# Side-chain changes in a minibinder against a Trichococcus haloacid dehalogenase/epoxide hydrolase

The site on this Trichococcus haloacid dehalogenase/epoxide hydrolase posed a problem of mixed chemistry: its largely helical surface set acidic and basic side chains among nonpolar ones. An 81-residue minibinder had to accommodate both. All structures and binding outcomes here were computed, not measured.

Target sequence: MVTTFIFDVDDTLYDQLEPFNRAFKKHFLRFKDEVDIENLYKLSRKYSDEAFESTGYEIKKLRKMHIYRISKAFEELGIRITEEEALSFQLDYETFQNEIKLIDEFPQIFELLLQRGAKLGIITNGADANQMRKIKQLGLGKWIAPENMLVSEIAGVSKPNKEIFEALEEKMGFSKHDVYYIGDNFNNDIVGAAAAGWKTIWVNFRKHAARDPKITATYVVEQPMDLLKLLDHLTKINL

Starting binder: MKKRFYFDAYLYNEDGDLVEKIPLYSDIEDDLTDEDFDEVVDEVLEAVEDIENIDWDKAKLVVKAWDLSGSDDERERTIKR

Modelled complex:
Amino acid sequence: MVTTFIFDVDDTLYDQLEPFNRAFKKHFLRFKDEVDIENLYKLSRKYSDEAFESTGYEIKKLRKMHIYRISKAFEELGIRITEEEALSFQLDYETFQNEIKLIDEFPQIFELLLQRGAKLGIITNGADANQMRKIKQLGLGKWIAPENMLVSEIAGVSKPNKEIFEALEEKMGFSKHDVYYIGDNFNNDIVGAAAAGWKTIWVNFRKHAARDPKITATYVVEQPMDLLKLLDHLTKINL
Amino acid sequence: MKKRFYFDAYLYNEDGDLVEKIPLYSDIEDDLTDEDFDEVVDEVLEAVEDIENIDWDKAKLVVKAWDLSGSDDERERTIKR
């Protein structure tokens, strides 16, 4: 039996807070002592997640959502910004996303898994063009075949809905008993994959305090090196 | 047989500043033709038509096309209004 490992992209394979913080420093440095940047980022992600599917992936609606999410995140913190500031922030955020790099351990992780005969794949939420540009920038095609990648826009359904996991399972032809989903977002990744009957690895690299999760991940790791050690252990036994 | 092409659209104002970037895709029969490119450009222009404080007589739109074939050659079209 071949073990399959399916990865999230954003905040799993690279640190999306880094380009967000670069854009913050350029546009909102005046708020550095009033705003916890990690909290602002989480709020922006929350509003994006709430509104994203309602855009229907239409260019105009996506643009408005991108302006909305950062403005709303600031508003929740008692700070008002202009639409011009939100747009300028978004453009630089997108520009810095073109400079993202894999977390240092992932090339070794992918090589290890492939040497052990594993199959690799991706499930990611977002617009196809956005997510595929990130995938190209990170160079993931070196290890993961494009046919093993599934973006929610193309799937017509997003995480945490079990249907997106089941769609990739059917496409790649693996068993739910022989797969791990690896992701950072507890609800989208862990709850979603568990609902499809998959084993899960929660990557908590930012070391957020665990607070009353409704479902327990199969494994939890807090550092990229611990993920490497775990995956070495899991695949060494299966030889 | 349809092939997926990806596009990055860059809108520059009269001063040469980037004021909008739009990623999109299109599924195209065989290869990317000039007509296919024109349709993408039209979609981008509609998407940005309500951006304020742009001198549309001097603005420049650059659209770059790419795919997953592994080629580094990006095809490009530049449009001035």

Each step mutated the baseline, the best binder up to that point.

## 1. Tyr6Phe and Leu68Arg

Binder Tyr6, in the first strand, hydrogen-bonded to target Asp128 and lay against Asp128, Ala129 and Met132. Loop residue Leu68 also touched target Met132. Together, Tyr6Phe and Leu68Arg were predicted to be neutral for binding, and the baseline stood.

Phe6 kept the packing without the hydrogen bond, while Arg68 stayed on Met132 and formed a salt bridge with Asp128. Binder Pro23 and Tyr25 lost some packing, so gains and losses may have cancelled.

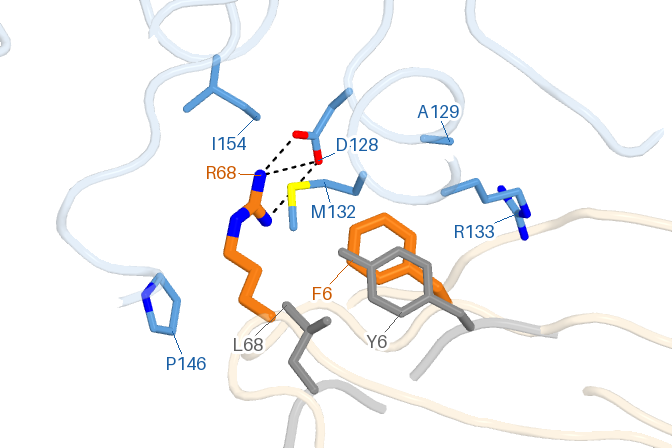
Tyr6Phe and Leu68Arg near target Asp128, Ala129 and Met132, with old side chains gray, new ones orange and target residues blue. The close-ups each come from a single predicted structure, whose polar contacts are dashed; the description keeps to bonds found in a majority of the models.

## 2. Asp67Glu

Asp67, in a binder loop, only grazed target Lys136. Asp67Glu left the modelled binder no more or less sticky and was not kept.

Glu67 made a backbone hydrogen bond to Lys136, which binder Leu68 now also touched. These additions apparently mattered little.

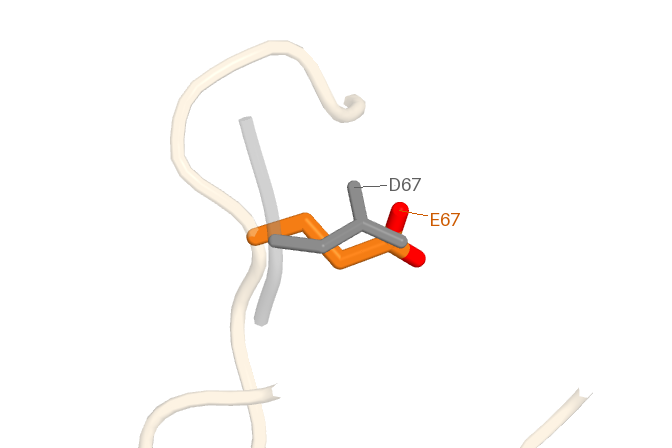
Asp67Glu, with no target residue near enough to be drawn.

## 3. Lys21Arg and Glu74Leu

Binder Lys21, in the second strand, hydrogen-bonded to target Asn98 and, through backbone, to Arg63. Glu74, in the fourth strand, paired with target Arg133. Incorporating Lys21Arg and Glu74Leu greatly boosted predicted affinity, and the pair entered the baseline.

Arg21 formed a salt bridge with target Glu94, despite sitting near the similarly charged Arg133. Leu74 made no lasting contact, but binder Asp73 took over the pairing with Arg133. The new bridge to Glu94 was a plausible contributor, although neither mutation was tested alone.

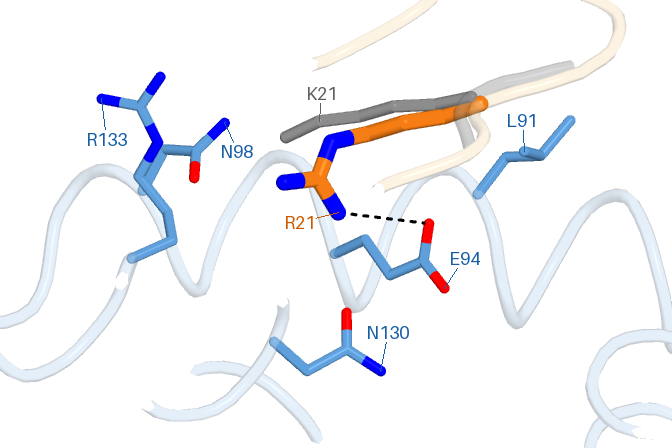
Lys21Arg near target Glu94, Asn98 and Arg133.

## 4. Val19Ile and Arg21Ile

Binder Val19 brushed target Leu87 and Leu91, and Arg21 paired with Glu94. With Val19Ile and Arg21Ile swapped in, the binder was predicted to be weaker, and both were dropped.

Ile19 scarcely reached Leu91. Ile21 rested against it, but the bridge to Glu94 disappeared, as did that between binder Asp73 and target Arg133. Added nonpolar contact seemingly failed to repay the lost charge pairs.

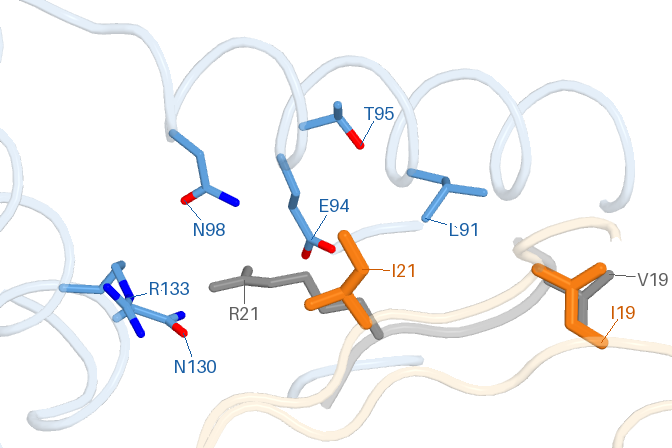
Val19Ile and Arg21Ile near target Leu91 and Glu94.

## 5. Glu20Lys

Glu20, in the binder's second strand, formed a salt bridge with target Arg63. Glu20Lys likely made the binder far looser, by prediction, and was rejected.

The variant could not be placed reliably on the target. Reversing the charge presumably turned attraction to Arg63 into repulsion.

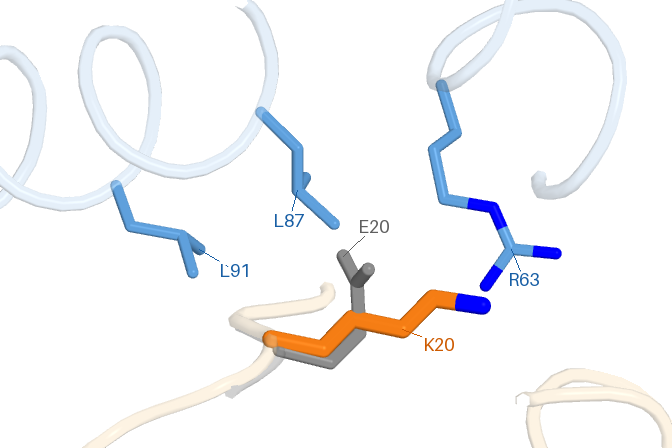
Glu20Lys overlaid on the baseline pose, near target Arg63, Leu87 and Leu91.

## 6. Arg21Gln and Ile51Val

Binder Arg21 paired with target Glu94, while loop residue Ile51 lay at the fringe of target Arg63. Arg21Gln with Ile51Val was predicted to be detrimental, leaving the baseline unchanged.

Gln21 made a backbone hydrogen bond to Arg63 but no salt bridge, and Val51 had no persistent contact. As in step 4, losing the positive charge facing Glu94 was a likely cause, though a second mutation again clouded the attribution.

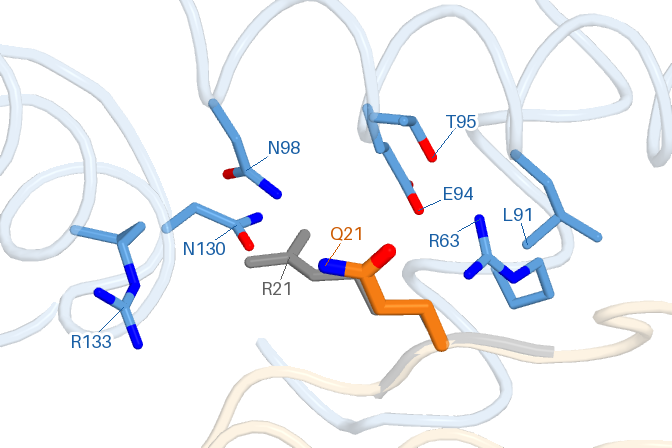
Arg21Gln near target Arg63, Glu94 and Asn98.

## 7. Asp8Leu

Asp8, in the binder's first strand, paired with target Arg133. Asp8Leu rendered the modelled binder far less sticky and was discarded.

No dependable binding arrangement emerged. Leucine is similar in size to aspartate, which pointed to the missing carboxylate as the cause.

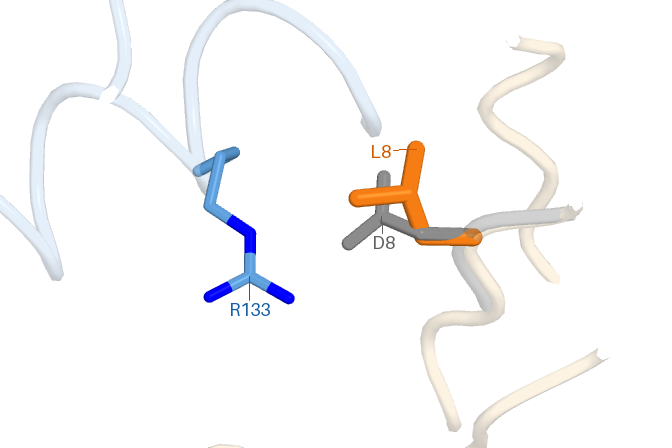
Asp8Leu overlaid on the baseline pose, beside target Arg133.

## 8. Trp66Pro

Trp66, in the binder's third strand, lay across target Met132, Arg133 and Lys136. Trp66Pro sharply reduced predicted affinity and was not retained.

The complex was too uncertain for contacts to be assigned. Proline removed a broad aromatic surface and, lacking a backbone NH, may also have disrupted the strand.

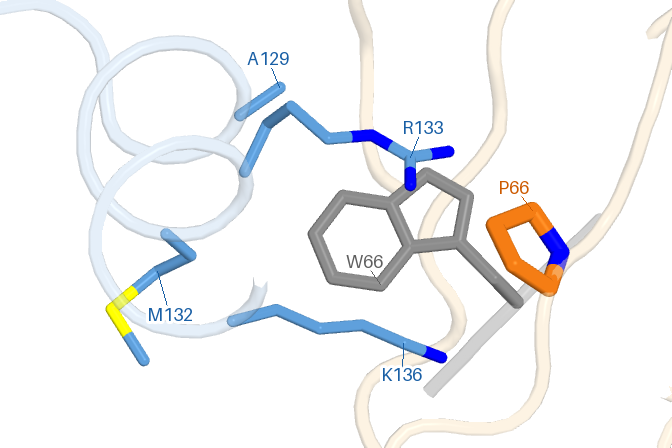
Trp66Pro overlaid on the baseline pose, near target Met132, Arg133 and Lys136.

## 9. Leu68Gly

In the baseline, binder Leu68 touched target Met132 and Pro146. Swapping in Leu68Gly gave a much weaker binder in the prediction, so leucine stayed.

The model found no convincing placement. Unlike leucine or the arginine of step 1, glycine had no side chain to cover Met132, and it probably loosened the loop as well.

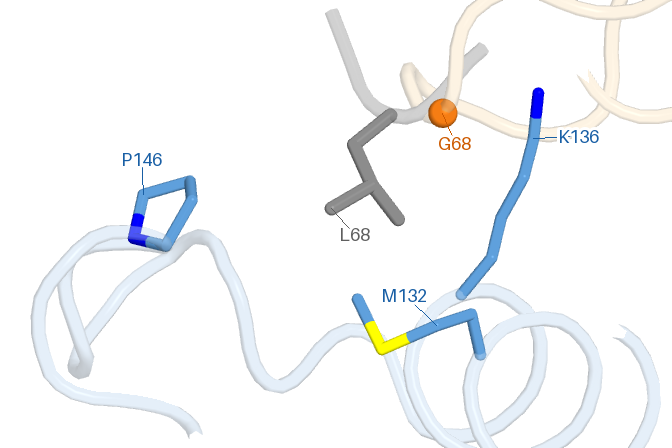
Leu68Gly overlaid on the baseline pose, near target Met132, Lys136 and Pro146.

## 10. Asp8Phe and Asp50Glu

Binder Asp8 paired with target Arg133, and loop residue Asp50 with target Arg63. Asp8Phe with Asp50Glu was expected to make the binder far looser, and neither was adopted.

The binder's position was again unresolved. Since Glu50 preserved its charge and step 7 had shown sensitivity at position 8, loss of Asp8 was the likelier cause.

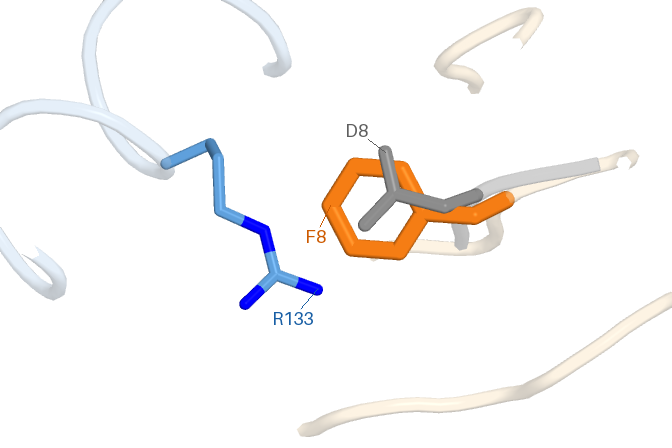
Asp8Phe overlaid on the baseline pose, beside target Arg133.

## 11. Leu68Phe

Binder Leu68 still rested on target Met132 and Pro146. Leu68Phe was predicted to be beneficial and was carried forward.

Phe68 kept both partners and also reached target Ile135, Lys136, Gly141 and Met149, suggesting that the ring filled a largely nonpolar patch more completely. Binder Asp72 gained a salt bridge with Lys136, and Arg21 no longer crowded target Arg133, although Asp73 lost its bridge to that arginine.

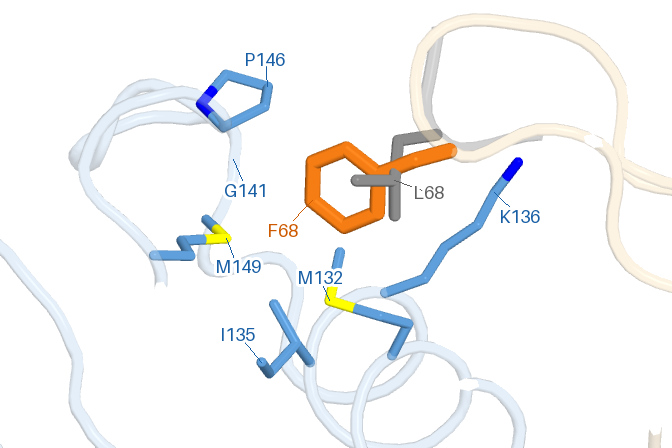
Leu68Phe among target Met132, Ile135, Lys136, Gly141, Pro146 and Met149.

## 12. Trp66Leu

Binder Trp66 spanned target Met132, Arg133 and Lys136. Trp66Leu made the computed binder far less sticky and was set aside.

No trustworthy complex was obtained. Leucine suits a strand better than proline, so the shared result suggested a need for the large indole ring, which can lie against both methionine and long basic side chains.

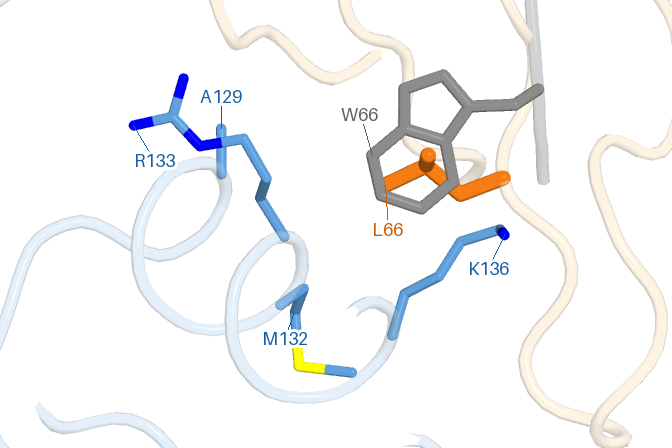
Trp66Leu overlaid on the baseline pose, near target Met132, Arg133 and Lys136.

## 13. Pro23Tyr and Tyr25Lys

In the binder's second strand, Pro23 touched target Asn130, and Tyr25 lay against Asp128 and Ile154. Incorporating Pro23Tyr and Tyr25Lys did not appreciably alter predicted affinity, and the baseline remained.

Tyr23 hydrogen-bonded to target Asn98 and contacted Ala129, Asn130 and Arg133. Lys25 preserved the old packing and paired with target Glu153, while binder Arg21 gained hydrogen bonds to target Thr95 and the Leu91 backbone. The richer contacts did not explain the unchanged outcome.

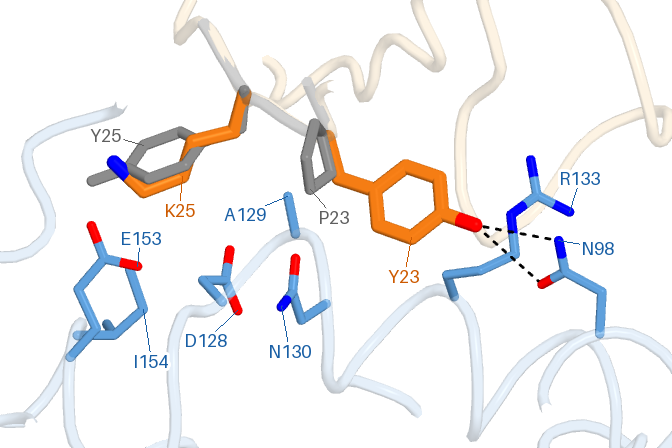
Pro23Tyr and Tyr25Lys near target Asn98, Asn130, Glu153 and Ile154.

## 14. Tyr6Leu

Binder Tyr6 hydrogen-bonded to target Asp128 and covered Ala129 and Met132. With Tyr6Leu swapped in, predicted binding was far weaker, and tyrosine was retained.

The variant lacked a well-defined binding mode. Because phenylalanine had been tolerated in step 1, albeit alongside Leu68Arg, the ring probably mattered more than the hydroxyl.

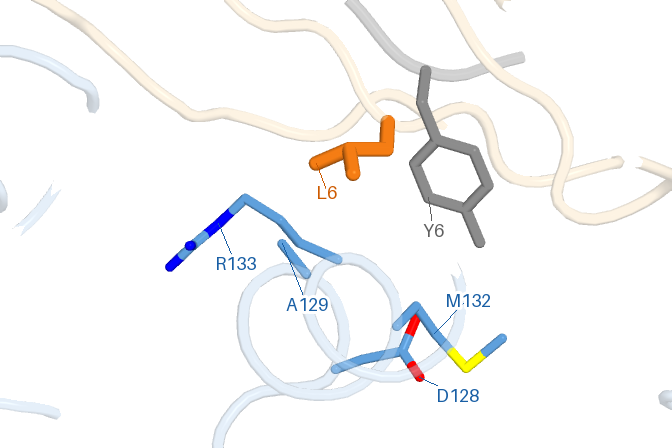
Tyr6Leu overlaid on the baseline pose, near target Asp128, Ala129 and Met132.

## 15. Ala47Leu

Ala47, on the binder's helix, touched target Ile59. Ala47Leu was expected to make the binder tighter and joined the baseline.

Leu47 contacted the same isoleucine and no new partner. Its larger side chain probably buried more of that nonpolar surface while suiting the helix.

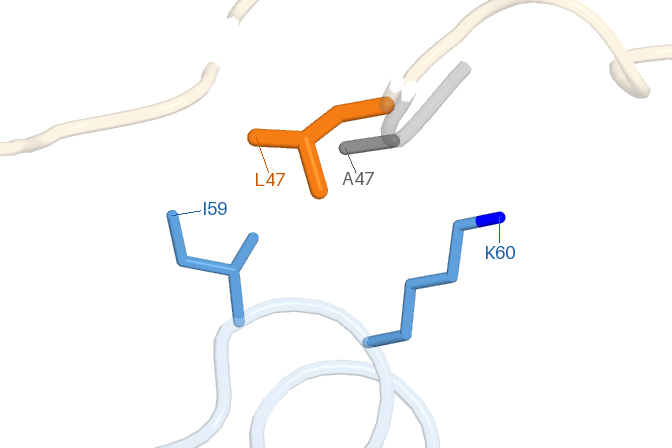
Ala47Leu near target Ile59 and Lys60.

## What the target favored

The best design carried Lys21Arg, Ala47Leu, Leu68Phe and Glu74Leu. It was predicted to bind far better than the start, with a confidently modelled interface.

Final binder: MKKRFYFDAYLYNEDGDLVERIPLYSDIEDDLTDEDFDEVVDEVLELVEDIENIDWDKAKLVVKAWDFSGSDDLRERTIKR

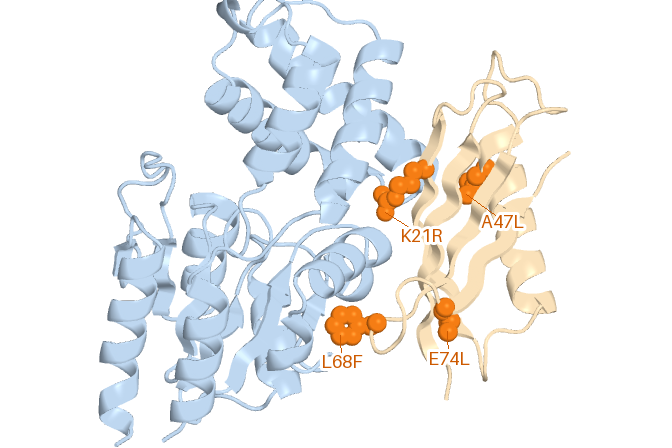
The final complex, with the target pale blue, the binder pale orange and side chains that differ from the start as orange spheres.

The predictions favored aromatic binder residues around target Met132: a ring at position 6, tryptophan at 66 and phenylalanine at 68. Leucine was preferred to alanine at 47, against target Ile59. They also favored complementary charges, with binder Asp8 facing target Arg133, Glu20 facing Arg63 and, on less direct evidence, Arg21 facing Glu94.

The changes to avoid were nonaromatic replacements at 6 or 66, glycine at 68, nonpolar residues at 8, a positive charge at 20 and probably uncharged residues at 21. Extra polar contacts around positions 23, 25 and 67 brought no predicted gain.